# Substitutions in a minibinder against a *Bicyclus anynana* dehydrogenase-like protein

The binder covered an exposed β-strand, an adjacent helix face and the N-terminal loop of its target, the 15-hydroxyprostaglandin dehydrogenase [NAD(+)]-like protein of *Bicyclus anynana*. The first strand of the 71-residue binder paired with the target strand, while its first helix lay against the helix and loop. All structures and outcomes were predictions, with no experimental measurements behind them.

Target sequence: MSYSLNGKIVLVTGAASGIGASVLKFLLHENVQHIAMLDVSEEAGNALQNQLNSQNNNNKVTFVKCDVADKENLLQAYKVINDEIGYIDVVINNAGILDDSPDSYMTEININL

Starting binder: SRNLTPEEREKLRKIEPPQAKELMKRITLYLKKNGYSKEEIKAAMGKITIQIVEGGGKAKLTEEELDELLA

Here is the predicted structure of the unmutated complex.
């Protein structure tokens, strides 16, 4: 049975690089409620956010500048997302760095709920 | 509260990993349909993990799974 992305809030790390743009387009095609995209590149992140929101005539994509290798920066980004967007349903780690991190940051997201 | 019984936790664990992997497969096939090469997709998807936050573990596609999907 397929997991329904309809109405879900999705976090994507490293979203402005590699195949990140295509992942965001897939999510928008699946009718998510909102996408929080994290990347270190403010220029690329803002450009992709504005492109996708304009093309879809909505505000479903929000860029948050974040170095996911920096635990404090990542936790702060999660708090901003939780406060301004809502509870994250799905995390897509495209940055690759989170594989080396303890899963404790995911526990902290759940605590903030 | 998130004070789940052991049975409730076990049920969530069974649901969460298969659904996250299924979602990864859908993304992989979407990339293929949109003109990415097998090599590009394997390089990208081999690094991606997906977690459905409601009590799931991380899902990742193996190289073998990617080869089968992209055959």
């Amino acid at each position: 049975m397929s997991y329904s992305l309809n109405g879900k809030i999705v976090l994507v790390t490293g979203a402005a690089s590699g195949i990140g743009a295509s992942v965001l387009k897939f999510l928008l095609h699946e009718n998510v409620q909102h996408i929080a995209m994290l990347d270190v590149s403010e220029e690329a992140g803002n450009a992709l956010q504005n492109q996708l929101n304009s093309q879809n005539n909505n505000n479903k994509v929000t860029f948050v500048k974040c170095d996911v290798a920096d635990k404090e920066n990542l936790l702060q980004a999660y708090k901003v997302i939780n406060d301004e967007i809502g509870y994250i349903d799905v995390v897509i780690n495209n940055a690759g760095i989170l594989d080396d991190s303890p899963d404790s940051y995911m526990t902290e997201i759940n605590i903030n709920l | 509260s998130r004070n789940l019984t052991p049975e409730e936790r076990e049920k969530l664990r069974k649901i969460e990993p298969p659904q996250a992997k299924e979602l990864m497969k859908r993304i992989t096939l979407y990339l293929k349909k949109n003109g990415y090469s097998k090599e590009e997709i394997k390089a990208a998807m081999g690094k991606i993990t997906i977690q459905i936050v409601e009590g799931g573990g991380k899902a990742k596609l193996t190289e073998e799974e990617l080869d089968e999907l992209l055959a």

Each design introduced substitutions into the best binder so far, termed the template.

## 1. T49H, V53Y and K58L

The T49H/V53Y/K58L design was predicted to associate with the target less readily than the template. Strand pairing persisted, and binder Tyr53 exchanged target Tyr87 for Ile88 and Asn110. Leucine at binder position 58 could not replace lysine's hydrogen bond to the target Leu98 backbone, although no single substitution could be blamed.

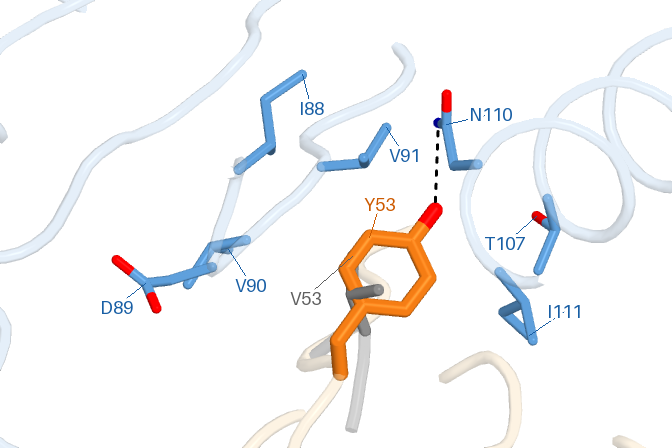
V53Y near target Ile88, Asp89 and Asn110, with the old side chain gray, the new one orange and target residues blue. Here and below, any dashes link polar atoms that lie close in one sampled model; a bond that most other predictions lack is treated as absent in the text.

## 2. I48R, I52N and V53N

With I48R, I52N and V53N, the modelled interaction was essentially unaffected. The binder shifted, and its Asn52 and Asn53 lost packing on target Tyr3 and backbone pairing with Asp89, respectively. New polar contacts may have compensated: binder Arg48 hydrogen-bonded to the target backbone at Thr13 and Gly14, and binder Arg13 formed a salt bridge with target Asp89.

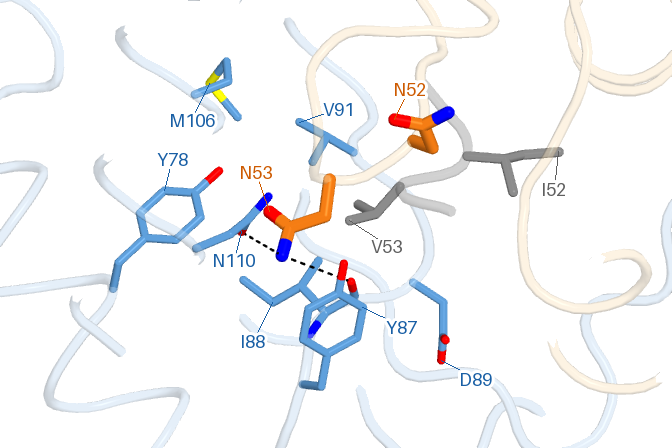
V53N and I52N near target Tyr87, Ile88, Asp89 and Val91.

## 3. E22D, I27M and Y30R

For E22D/I27M/Y30R, predicted binding deteriorated. The shorter binder Asp22 lost hydrogen bonds to target Ser2 and Tyr3, and binder Leu23 left target Phe26. Binder Met27 reached target Val23, and binder Arg30 bonded with target His29 and Glu30, but these additions apparently did not repay the cost.

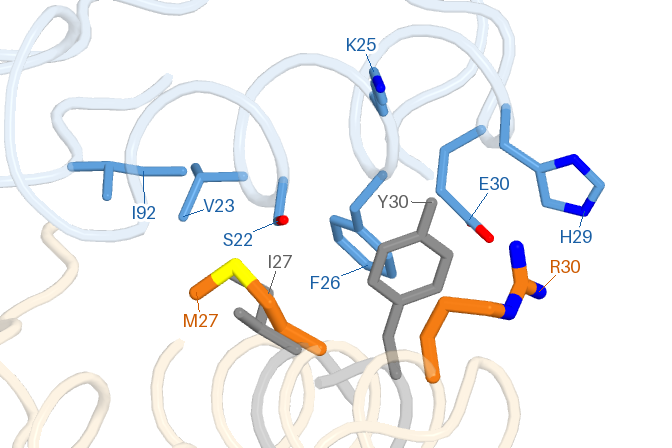
Y30R and I27M near target Val23, Phe26, His29 and Glu30.

## 4. R2K, E22R and Y30F

The R2K/E22R/Y30F design was expected to associate about as readily as the template. Binder Arg22 traded contacts with target Ser2 and Tyr3 for a hydrogen bond to the Met1 backbone. Binder Phe30 still rested against target Phe26, suggesting that this packing did not require the tyrosine hydroxyl.

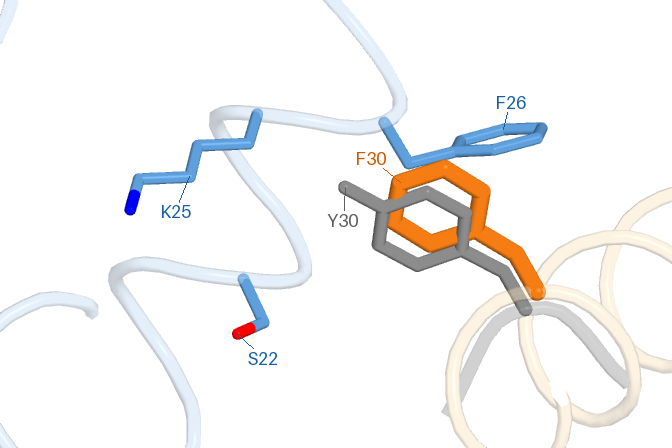
Y30F beside target Ser22, Lys25 and Phe26.

## 5. K47L, Q51I and I52W

With K47L, Q51I and I52W, interaction was predicted to be disfavoured. Binder Leu47 stayed peripheral, while Ile51 and Trp52 added packing against target Met106 and Val90, respectively. Binder Glu22 and Arg26 lost hydrogen bonds to target Ser2. The bulky tryptophan may have fitted poorly beside the target's N-terminal loop, but its effect was not isolated.

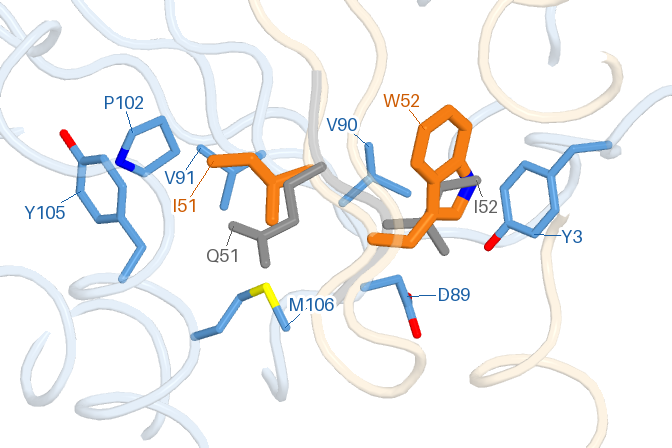
Q51I and I52W near target Tyr3, Val90, Val91 and Met106.

## 6. K58R

For K58R, computed binding persisted largely unchanged. A salt bridge with target Asp99 replaced the hydrogen bond to the neighbouring Leu98 backbone, apparently an even exchange of polar contacts.

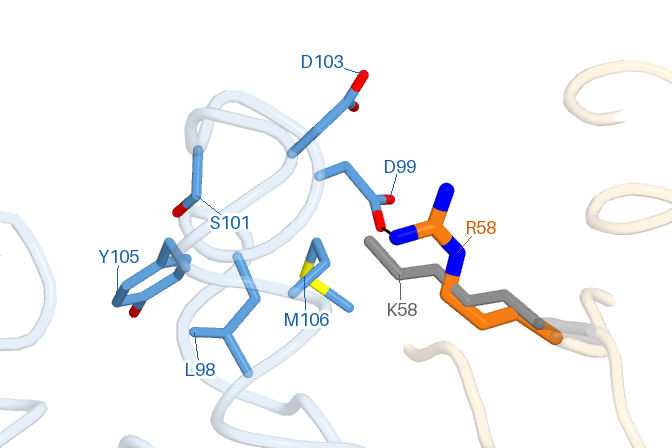
K58R beside target Leu98 and Asp99.

## 7. Q51K

The Q51K design was predicted to associate about as readily as the template. Lysine, like glutamine, paired with target Val91 through its backbone, an interaction that most side chains can support.

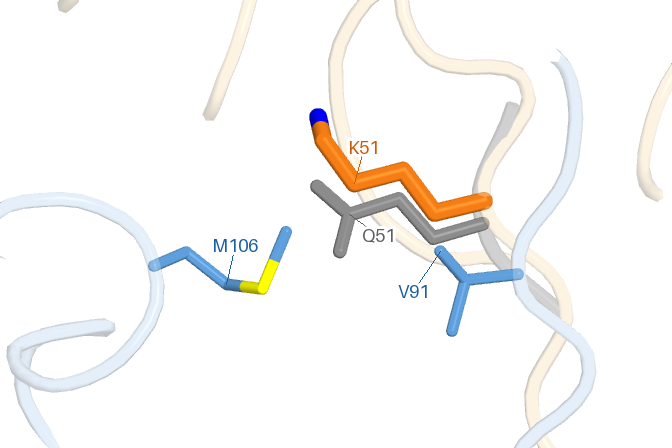
Q51K beside target Val91 and Met106.

## 8. Q51M

With Q51M, the modelled interaction was little affected. Methionine kept the backbone bond to target Val91 and added packing against Val91, Tyr105 and Met106. This nonpolar patch of the target accepted the flexible side chain without evident benefit.

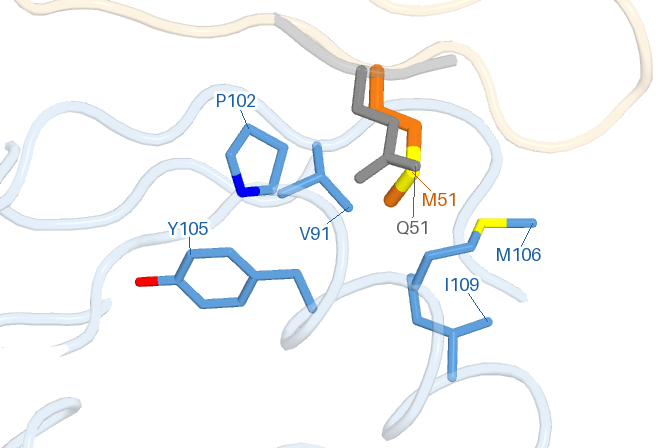
Q51M near target Val91, Tyr105 and Met106.

## 9. R2P, T49V and I52Y

For R2P/T49V/I52Y, predicted binding remained about the same. Binder Val49, β-branched like threonine, preserved pairing with target Asn93, while binder Tyr52 contacted target Val90 instead of Tyr3. The hydrogen bonds to target Ser2 disappeared here too, so their loss alone was unlikely to explain design 5.

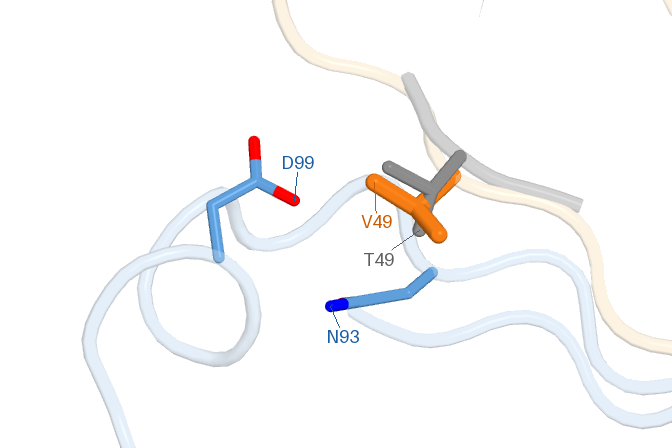
T49V near target Asn93 and Asp99.

## 10. M24L, Q51K and E54R

The M24L/Q51K/E54R design was predicted to associate more readily than the template, and replaced it. Where glutamate had made no lasting contact, binder Arg54 lay against target Tyr87 and formed a salt bridge with Asp89. Binder Leu24 stayed off the interface, Lys51 kept its backbone bond, and Ile52 gained target Val90. Reversing a negative charge near target Asp89 plausibly helped, since Q51K alone had been neutral, but M24L could also have contributed.

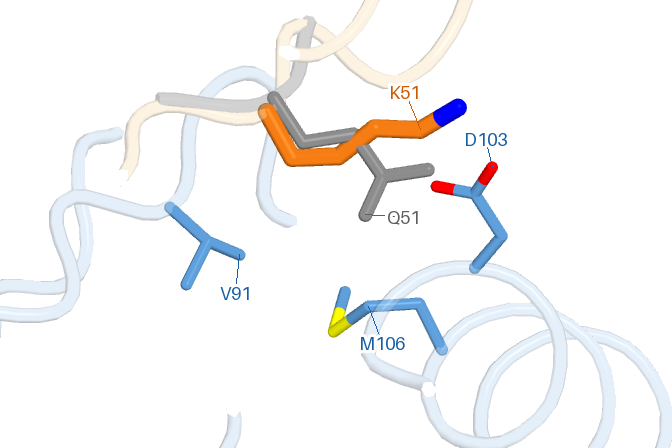
Q51K near target Val91, Asp103 and Met106.

## 11. P17A

With P17A, interaction was predicted to be favoured, and this design became the template. Neither proline nor alanine at this site in the first helix made a stable target contact. Elsewhere, binder Arg2 gained target Asn110, binder Val53 gained target Ile88, and binder Leu23 moved from target Phe26 to Tyr3. Binder Ile52 and Arg54 lost their new contacts. The benefit was presumably indirect, perhaps because helix-favouring alanine let the binder settle differently.

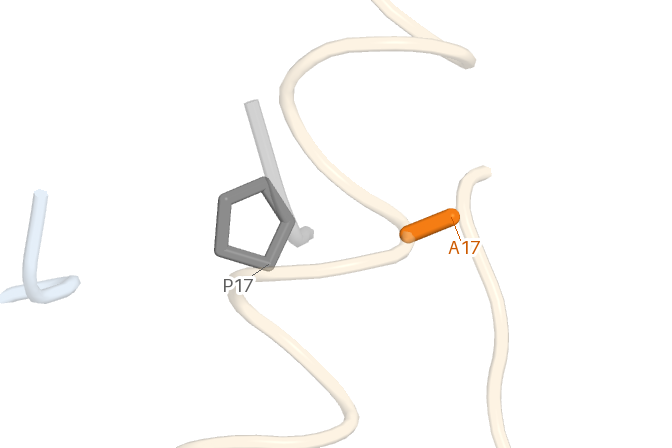
P17A, with the old binder superimposed on the new pose and no target residue near enough to draw.

## 12. L23E, L31Q and A44R

For L23E/L31Q/A44R, computed binding held roughly steady. Binder Glu23 retained target Leu5 but lost Tyr3, and binder Gln31 took over from Tyr36 in hydrogen-bonding to target Ser22. Binder Arg44 kept target Ile19 and added hydrogen bonds to Asn94, possibly offsetting the charge introduced at a nonpolar site by L23E.

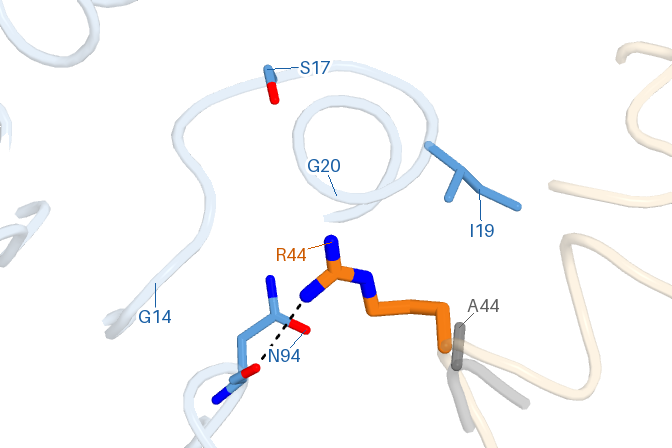
A44R near target Ile19 and Asn94.

## 13. E22F, Y30F and K58L

The E22F/Y30F/K58L design was expected to associate about as readily as the template. Binder Phe22 spread from target Ser2 onto Met1 and Tyr3, and binder Phe30 from target Phe26 onto Lys25 and His29. Binder Leu58 met target Asp100, whereas the template's lysine no longer had a stable partner. Binder Arg26 lost its hydrogen bond to the target Tyr3 backbone, perhaps cancelling these gains.

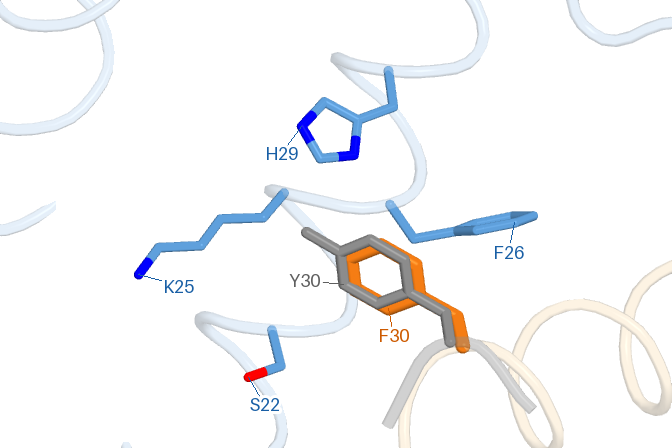
Y30F near target Lys25, Phe26 and His29.

## 14. S1G, R2A and A44Y

With S1G, R2A and A44Y, the modelled interaction was essentially unaffected. Binder Gly1 only grazed target Leu113, and binder Ala2 gave up arginine's hold on target Tyr87 and Asn110. The ring of binder Tyr44 extended packing from target Ile19 to Gly20 and Val23, which may have balanced that loss.

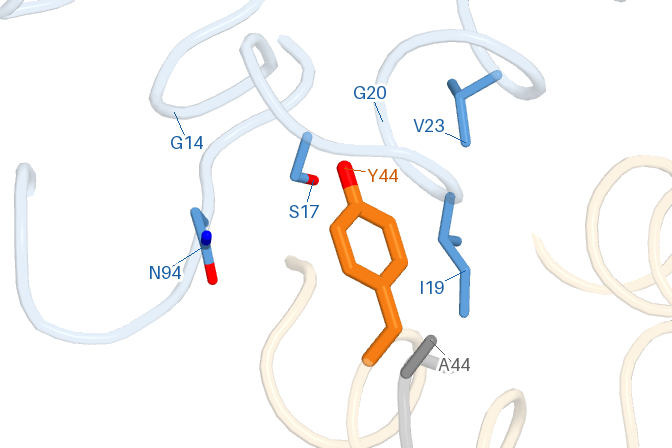
A44Y near target Ile19, Gly20 and Val23.

## 15. K51H

For K51H, predicted binding persisted largely unchanged. In this template, binder Lys51 lay against target Pro102 and formed a salt bridge with Asp103. Histidine lost both but kept the backbone bond to target Val91, suggesting that the side-chain contacts contributed little.

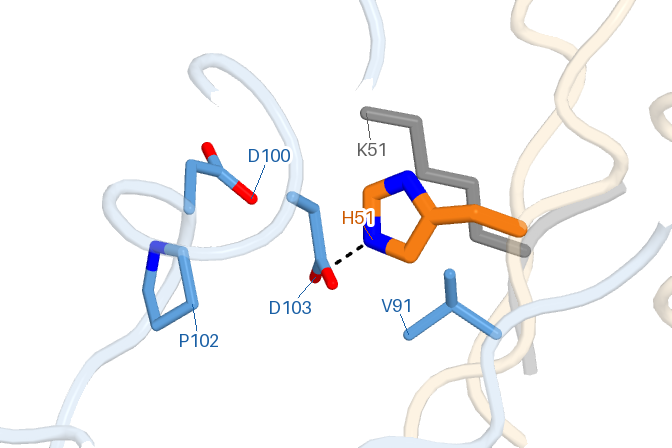
K51H near target Val91, Pro102 and Asp103.

## 16. E22G, L23M and R54I

The E22G/L23M/R54I design was predicted to associate about as readily as the template. Binder Gly22 lost target Ser2, while binder Met23 kept target Tyr3 and Leu5 and added Val90. Neither arginine nor isoleucine at binder position 54 engaged the target stably, so removing glutamate in design 10 may have mattered more than adding a salt bridge.

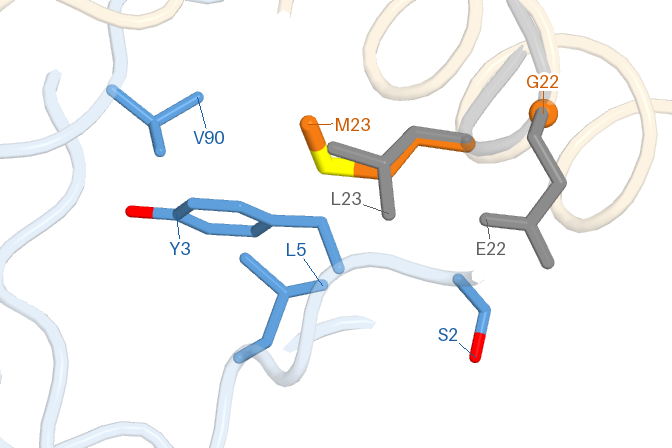
L23M and E22G near target Ser2, Tyr3, Leu5 and Val90.

## Final binder and preferences of the target

Design 11, carrying P17A, M24L, Q51K and E54R, was the best overall. It had a confidently modelled interface and was predicted to bind far better than the starting binder.

Final binder: SRNLTPEEREKLRKIEAPQAKELLKRITLYLKKNGYSKEEIKAAMGKITIKIVRGGGKAKLTEEELDELLA

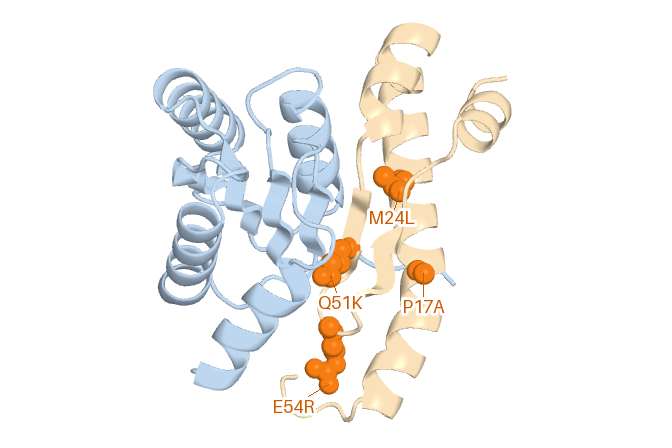
The final complex, with the target pale blue, the binder pale orange and the side chains of P17A, M24L, Q51K and E54R as orange spheres.

The predictions favoured a binder whose residues 49, 51 and 53 paired through the backbone with target Asn93, Val91 and Asp89, supported by the aliphatic binder residues Ile50, Ile52 and Val53. In the binder's first helix, nonpolar Leu23 covered target Tyr3 and Leu5, Ile27 and an aromatic residue 30 covered target Phe26, and cationic Arg26 met target Glu30. Binder Tyr36 and Ala44 rested on target Ile19, while binder positions 2, 22, 44 and 51 accepted varied side chains.

Predicted gains came with alanine in place of binder Pro17, and with the combination that introduced binder Leu24 and removed an acidic side chain near target Asp89. Extra contacts alone were a poor guide. The predictions argued against the combinations containing V53Y, I52W, or I27M with Y30R, although none of these substitutions was tested alone. They favoured keeping aliphatic side chains at binder positions 52 and 53 and an aromatic ring against target Phe26.